# Fitting a helical minibinder to TsaE, one side chain at a time

How do you grip a surface where greasy side chains sit among charged ones? A binder has to shield the nonpolar parts from water while leaving each nearby charge either solvated or paired. That is the problem at this site on the tRNA threonylcarbamoyladenosine biosynthesis protein TsaE from the Patescibacteria group, where isoleucine, phenylalanine and leucine mingle with lysine, arginine and glutamate.

All structures and binding outcomes here come from a structure prediction model, and none has been measured experimentally.

The target sequence: MKHLQKSFISHNQEETENFAKELASDILSEKNSAGQGAIVVALFGDLGAGKTTFARAFAEALGVKEKAKSPTFIIFRKSRIKNLPAGEAGQESRIKNFYHFDVYRIHNEKEILNLGWEEIISNPQNIVLVEWAEKIEKILPDSAIRIEIKHLKDNEREIAVNF

The starting binder, with 75 residues and two helices: MTPEEERASKKRLMGYAGEMWERFSGNYELYSNELIAAIKAGDDAGIEDAAEDAEVAIDNLKAVMGAVRRLMKKP

This is the structural model for those sequences.
């Protein structure tokens, strides 16, 4: 399997948000990808690294209304994606749903499996974002986009992306 | 996992499902009230916004029900 890795320094919350929005836009513009399942974006990083900032901006760019009340105490949330462009040349995007998982509270990946994870990630209509992906790394699809956010100092973060 | 660990995990997951249900049903109640208020005010934009928020709450309640049904099928 080939991994393409890019990293950059985000100097503030706005830069982290802009990157998340750019990624979401790139995912939406690649409708009809050859993937057989959901597009899974997996966020790695310690508490306070910026995963929630990233997740909120990512969802906003999909046209998803996520209230400030994070699903920290909710294992997952399903939303309808609203910023889907009508297909150029008459094609419709098949991506319809956004699942936001926060797996901080689980004890092991079998718990996520028991909540229907495999059905969710096998559906090409879904985009799935996972906070605390470290806890379920063994069940992430090989195609998952891996994003590691490391706090450097002050407001600086290193954001590494592996495709 | 051992049978004891699986039973504890199922109980924990059912607890999470209950918390999710409580939160989403509370959201639905809130947005339903906002929808009623917008209708009474003749606020077309408010109607659309509240209806959308209520639909999101409903979608999540359906997703939680699906998870509960899956958990009930486990030994």
């Amino acid at each position: 399997m080939k991994h393409l890795q890019k990293s950059f320094i985000s100097h503030n919350q706005e830069e982290t948000e802009n990157f998340a929005k750019e990624l979401a836009s790139d995912i939406l513009s690649e409708k009809n990808s050859a993937g057989q399942g959901a597009i899974v974006v997996a966020l790695f990083g310690d508490l306070g690294a910026g995963k929630t900032t990233f997740a909120r901006a990512f969802a906003e760019a999909l046209g998803v209304k996520e209230k400030a009340k994070s699903p920290t105490f909710i294992i997952f949330r399903k939303s309808r994606i609203k910023n889907l462009p009508a297909g150029e040349a008459g094609q419709e995007s098949r991506i319809k749903n956004f699942y936001h998982f926060d797996v901080y509270r689980i004890h092991n990946e079998k718990e996520i499996l028991n909540l229907g994870w495999e059905e969710i990630i096998s559906n090409p209509q879904n985009i799935v974002l996972v906070e605390w992906a470290e806890k379920i790394e063994k069940i992430l699809p090989d195609s998952a986009i891996r994003i590691e956010i490391k706090h450097l100092k002050d407001n600086e973060r290193e954001i590494a992306v592996n495709f | 996992m051992t049978p004891e660990e699986e039973r504890a995990s199922k109980k924990r997951l059912m607890g999470y499902a209950g918390e999710m249900w409580e939160r989403f049903s509370g959201n639905y109640e809130l947005y339903s009230n906002e929808l009623i208020a917008a209708i009474k005010a003749g606020d077309d934009a408010g109607i659309e916004d509240a209806a959308e928020d209520a639909e999101v709450a409903i979608d999540n309640l359906k997703a939680v029900m699906g998870a509960v049904r899956r958990l009930m099928k486990k030994p």

Each mutant changes one binder residue in the running best, initially the starting design, and is compared with it.

## Mutant 1: Val56Tyr

Val56, on the binder's second helix, only grazes the target's Lys78. What does a much larger tyrosine do here?

Prediction: The mutant is inferior by the score. It has no reliable pose, so contacts cannot explain the result, though the ring may be hard to accommodate.

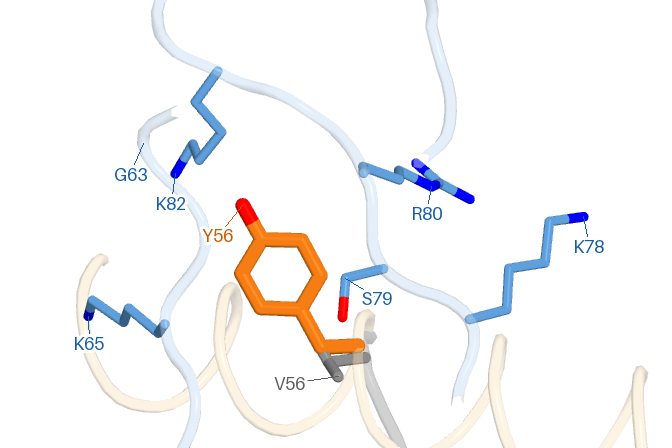
Val56Tyr overlaid on the earlier pose, with the old side chain gray, the new one orange and target residues, including Lys78 and Arg80, blue. Each close-up shows one of several predicted models, with close polar atoms joined by dashes; the discussion ignores those that don't recur across predictions.

## Mutant 2: Leu13Arg

On the binder's first helix, Leu13 rests against target residues Glu111, Asn114 and Leu115. How does arginine fare in its place?

Prediction: The mutation is predicted to diminish binding, and the binder's placement becomes uncertain. Despite the nearby glutamate, this spot probably needs nonpolar packing more than a charge.

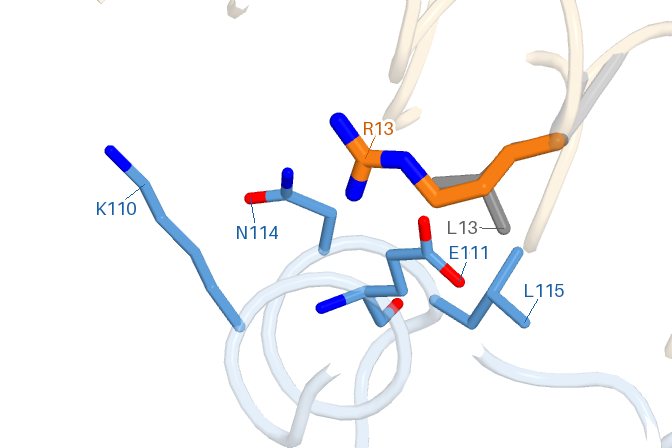
Leu13Arg overlaid on the earlier pose, beside target Lys110, Glu111, Asn114 and Leu115.

## Mutant 3: Lys74Leu

Lys74, in the binder's tail beyond the second helix, makes glancing contact with target Asn114. What if it becomes leucine?

Prediction: Leucine is predicted to boost binding, and this mutant becomes the running best. Leu74 settles against Asn114, while binder Arg23 loses contact with target Ile74. An uncharged side chain may be cheaper to tuck against this edge of the site.

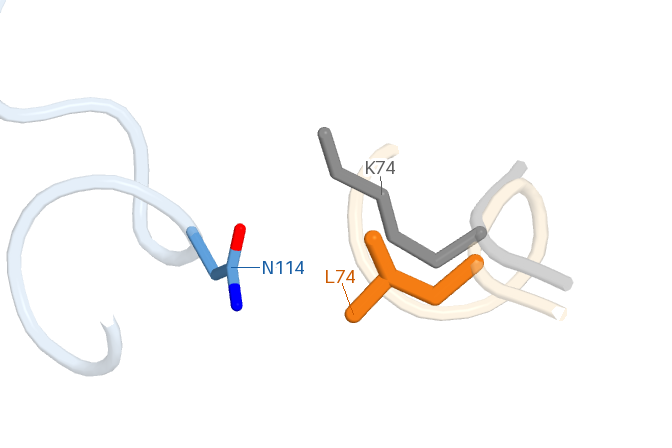
Lys74Leu next to target Asn114.

## Mutant 4: Arg12Lys

Arg12, on the first helix, lies against target His107, hydrogen-bonds to it and forms a salt bridge with target Glu111. Lysine keeps the positive charge, so how do the two compare?

Prediction: Lysine is inferior by the score. It holds no lasting contact, and the pose shifts, breaking the links from binder Glu6 to target Lys110 and from binder Ser9 to Glu111. Arginine's broad guanidinium group can probably span neighboring partners in a way that lysine's amine cannot.

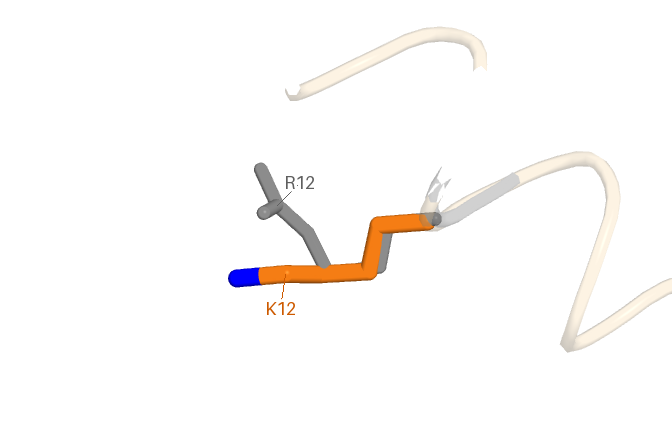
Arg12Lys, with the old binder overlaid on the new pose and no target residue near enough to draw.

## Mutant 5: Arg70Gln

Late in the second helix, Arg70 hydrogen-bonds to the target's Leu115 backbone, leans on its Gly116 and pairs with its Glu119. What happens with neutral glutamine?

Prediction: The change is predicted to be harmful. Gln70 merely brushes target Asn114, Gly116 and Glu119, suggesting that arginine's reach and charge help secure this end of the helix.

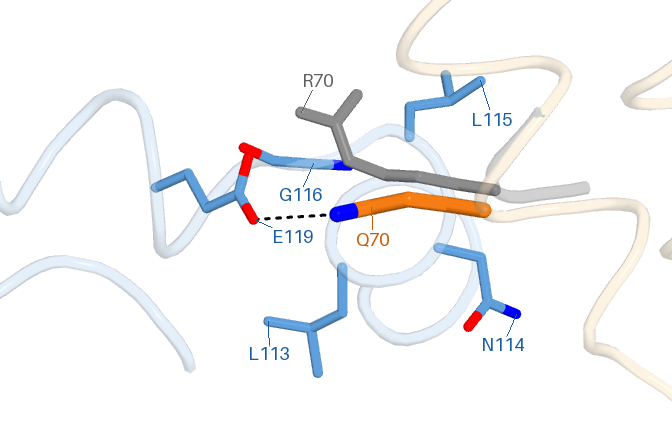
Arg70Gln near target Asn114, Leu115, Gly116 and Glu119.

## Mutant 6: Leu13Arg alongside Leu74

In the running best, binder Leu13 sits against target Glu111 and Leu115. How does arginine behave now that the binder carries Leu74?

Prediction: It is predicted to diminish binding sharply, again without a trustworthy pose. The likely cost is stripping water from a charged group where leucine met leucine.

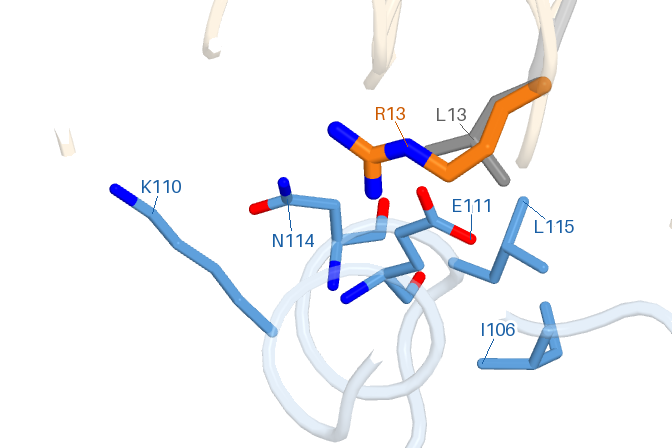
Leu13Arg overlaid on the earlier pose, among target Ile106, Glu111, Asn114 and Leu115.

## Mutant 7: Met20Val

Met20, midway along the first helix, lies across the target's Ile74, Ile75 and Phe76. Valine is also nonpolar, but shorter and branched. What does the swap do?

Prediction: This mutant is far inferior by the score and cannot be placed with confidence. Methionine's long, flexible chain probably covers this hydrophobic stretch in a way valine cannot.

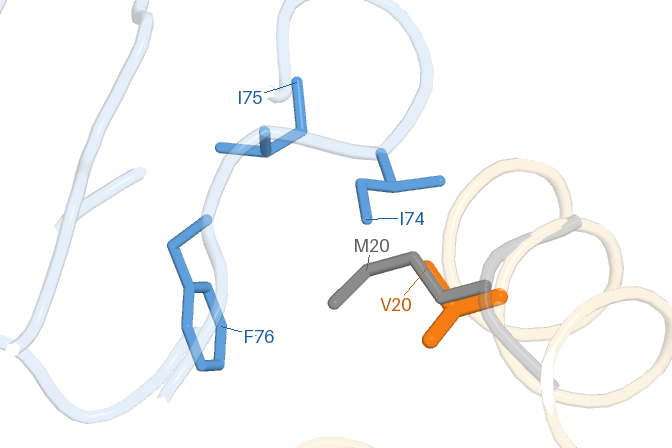
Met20Val facing target Ile74, Ile75 and Phe76.

## Mutant 8: Asp53Trp

Asp53, on the second helix, is only just in contact with target Lys65. What comes of trading this small acid for tryptophan?

Prediction: The trade is predicted to be very harmful in this background. No dependable pose emerges, so the cause is unclear.

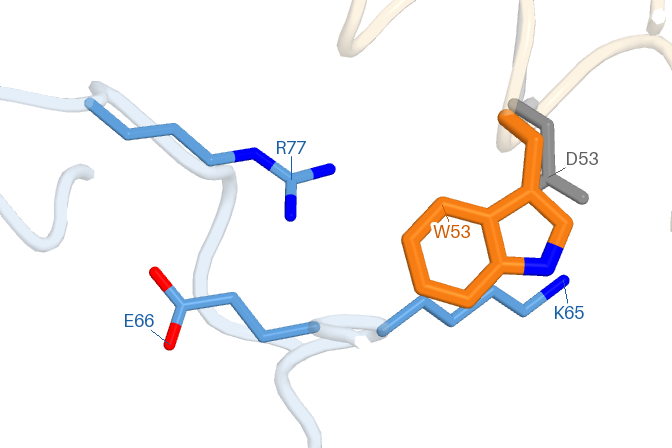
Asp53Trp overlaid on the earlier pose, near target Lys65, Glu66 and Arg77.

## Mutant 9: Arg70Glu

Binder Arg70 still engages the target's Leu115 backbone, Gly116 and Glu119. What is the effect of reversing its charge with glutamate?

Prediction: The reversal is predicted to diminish binding. Glu70 only skims target Asn114, although binder Arg23 regains contact with target Ile74. Glutamate and glutamine both give up the salt bridge and the backbone hydrogen bond, which plausibly explains both results.

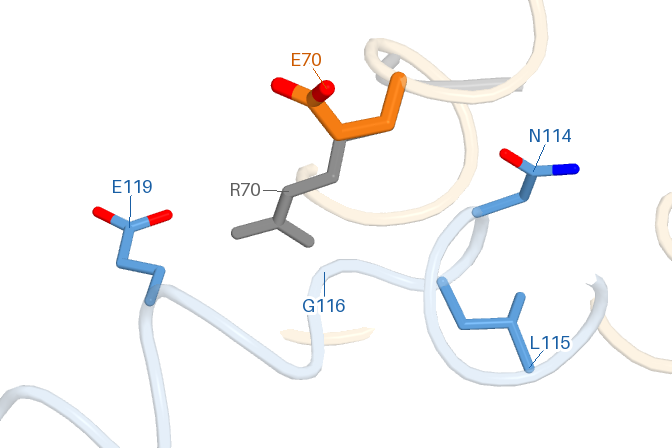
Arg70Glu with target Asn114, Leu115, Gly116 and Glu119.

## Mutant 10: Arg23Val

Arg23, about one turn along the first helix from Met20, touches Pro71 in a target loop. How does a small, nonpolar valine compare?

Prediction: Valine is far superior by the score and joins Leu74 in the running best. It keeps the Pro71 contact and adds target Ile74. A compact hydrocarbon probably matches these nonpolar neighbors better than a long, charged chain does.

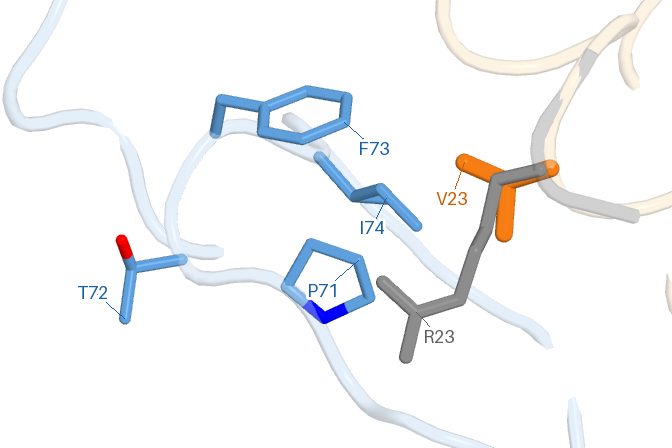
Arg23Val beside target Pro71, Thr72, Phe73 and Ile74.

## Mutant 11: Tyr16Gly

Tyr16, on the first helix, presses against target Ile75 and Arg105 and hydrogen-bonds to the latter's backbone. What if glycine removes the side chain altogether?

Prediction: Glycine is predicted to diminish binding greatly. The position loses its hold on the target, and binder Leu71 parts from target Asn114. Lost packing may contribute, and so may glycine's tendency to destabilize helices.

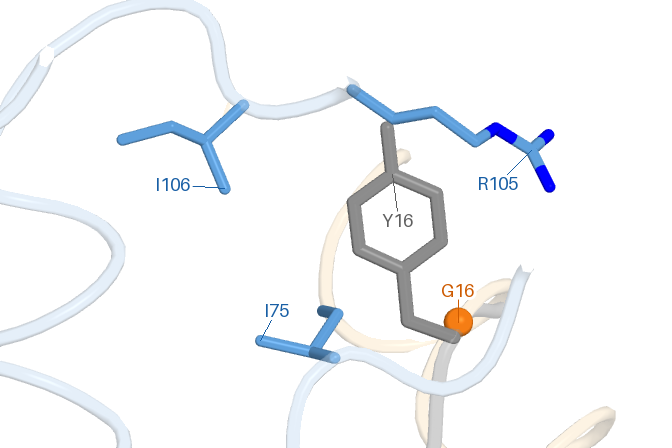
Tyr16Gly near target Ile75, Arg105 and Ile106.

## Mutant 12: Tyr31Gln

Farther along the first helix, Tyr31 hydrogen-bonds to the backbone of target Ala68. How does glutamine, another hydrogen-bonding residue, perform?

Prediction: By the score, it is inferior. Gln31 finds no consistent partner, perhaps because it is too short and flexible to bridge the gap to that loop.

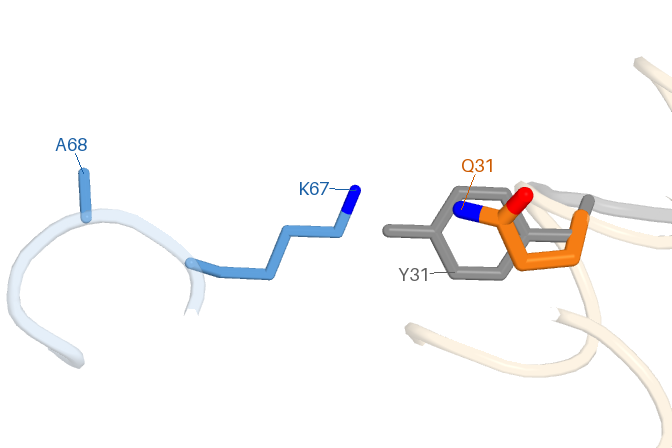
Tyr31Gln beside target Lys67 and Ala68.

## Mutant 13: Asp53Trp alongside Val23

With Val23 in the binder, its Asp53 forms a salt bridge to target Lys65. What does tryptophan do in this setting?

Prediction: Here it is predicted to be harmless, ranking about level, and the running best stays. Trp53 lies along target Lys65, Glu66 and Lys67, possibly offsetting the lost salt bridge. The contrast with mutant 8 warns that an outcome in one background may not transfer to another.

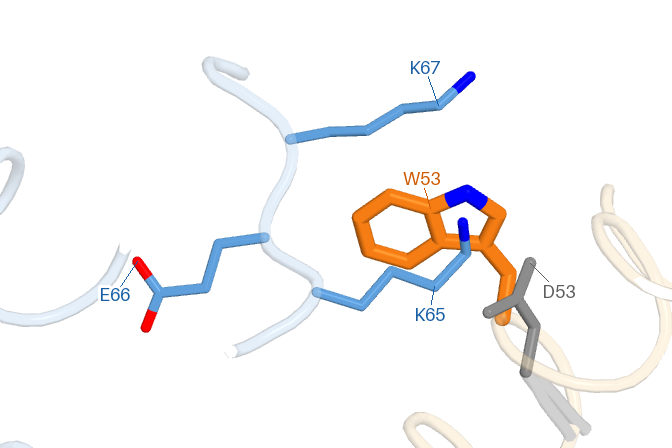
Asp53Trp against target Lys65, Glu66 and Lys67.

## Mutant 14: Ala63Asp

Ala63, on the second helix, touches the target's Phe76. What happens when aspartate puts a negative charge beside that aromatic residue?

Prediction: The mutation is predicted to be helpful and is carried into the running best. Asp63 keeps the Phe76 contact and hydrogen-bonds to target Tyr99, while binder Asp59 gains a salt bridge to target Lys78. These gains may outweigh the loss of polar links from binder Tyr16 and Glu19 to target Arg105.

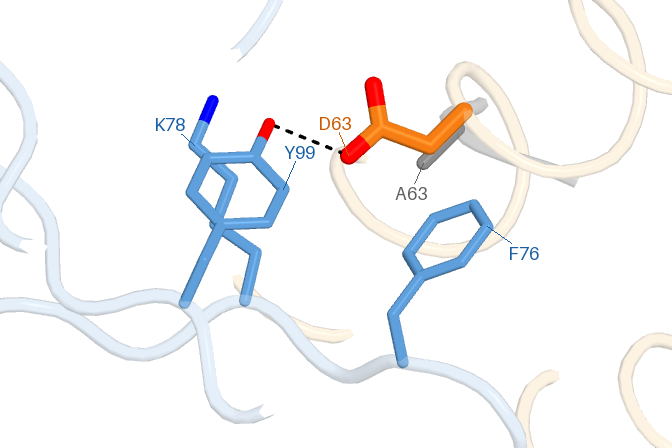
Ala63Asp among target Phe76, Lys78 and Tyr99.

## Mutant 15: Tyr16Arg

Binder Tyr16 now nestles against target Phe73, Ile75 and Arg105. How does arginine suit this spot?

Prediction: Arginine is predicted to be harmful. It still reaches Ile75 and Arg105 but leaves Phe73, and its positive charge sits close to that of Arg105. Repulsion between them is a likely cause.

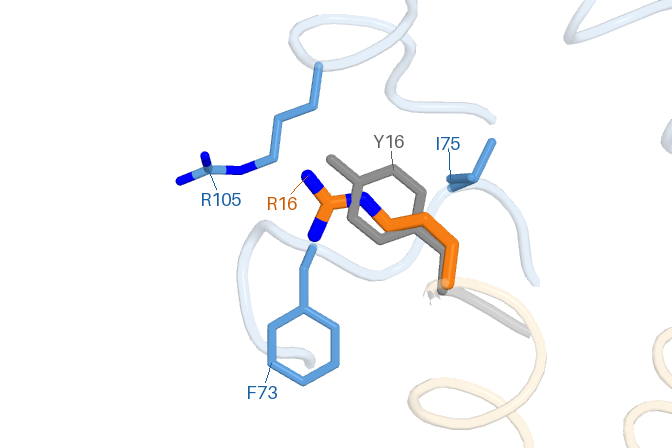
Tyr16Arg facing target Phe73, Ile75 and Arg105.

## Mutant 16: Tyr16Ser

The same Tyr16, touching target Phe73, Ile75 and Arg105, changes to serine. What does a small, neutral side chain do?

Prediction: Serine is predicted to be harmless, with no clear gain, so tyrosine stays. Ser16 touches only Ile75, which suggests that the ring is dispensable. Glycine's penalty may instead reflect a looser helix or the lack of any contact, although that mutant also lacks Asp63.

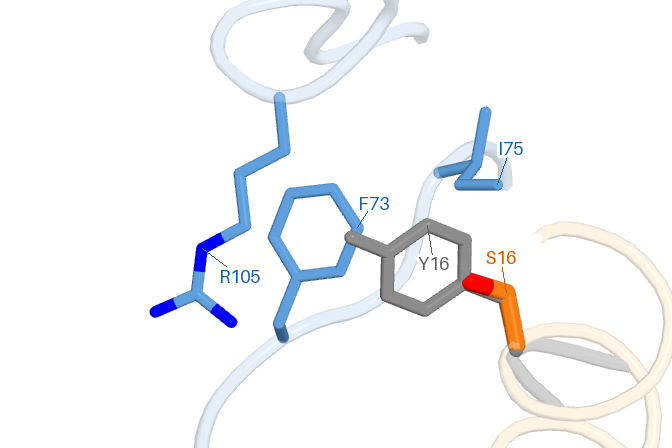
Tyr16Ser with target Phe73, Ile75 and Arg105.

## Mutant 17: Asp53Ala

Binder Asp53 now forms salt bridges with target Lys65 and Lys67. What follows from trimming it to alanine?

Prediction: The mutant is about equal by the score, and the running best is unchanged. Ala53 makes no persistent contact with the target. The salt bridges may add little because water can solvate these loop lysines nearly as well.

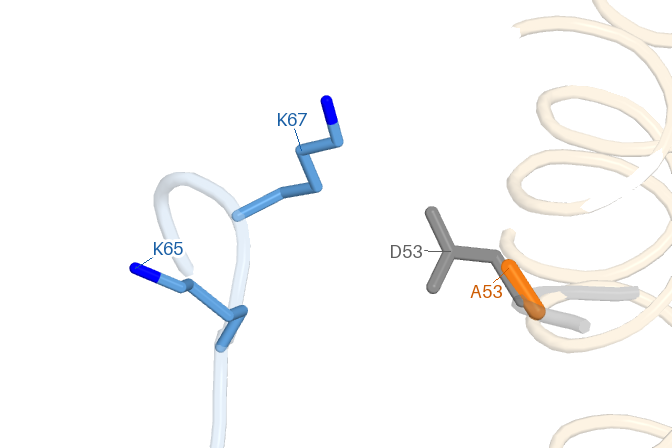
Asp53Ala near target Lys65 and Lys67.

## The best design: Arg23Val, Ala63Asp and Lys74Leu

Mutant 14, which carries all three mutations, is the best of the series. It is far superior to the start by the score, and its interface is predicted with confidence.

Its sequence: MTPEEERASKKRLMGYAGEMWEVFSGNYELYSNELIAAIKAGDDAGIEDAAEDAEVAIDNLKDVMGAVRRLMKLP

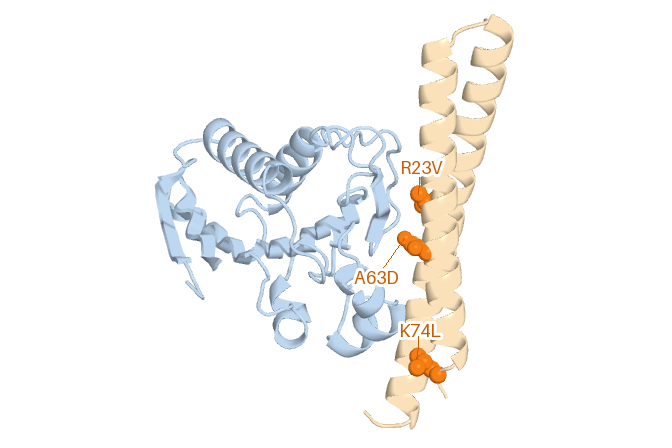
The whole complex, with the target pale blue, the binder pale orange and the side chains from Arg23Val, Ala63Asp and Lys74Leu as orange spheres.

## What this target wants from a binder

The predictions favor a nonpolar stripe along the binder's first helix: Leu13 against target Leu115, a long Met20 across target Ile74 to Phe76, and a compact Val23 beside Ile74. In the binder's tail, they prefer leucine to lysine at position 74, next to target Asn114.

Around that stripe, they favor polar groups that reach specific partners. Binder Arg12 meets target His107 and Glu111, binder Arg70 pairs with target Glu119, and binder Asp63 hydrogen-bonds to target Tyr99. Tyrosine is preferred to glutamine at binder position 31.

Some contacts appear negotiable. Binder position 16 accepts serine, and position 53 accepts alanine, though it tolerates tryptophan in only one of two backgrounds. The changes that the predictions advise against are arginine at 13, valine at 20, glycine or arginine at 16, a bulky tyrosine at 56, and giving up arginine at 12 or 70.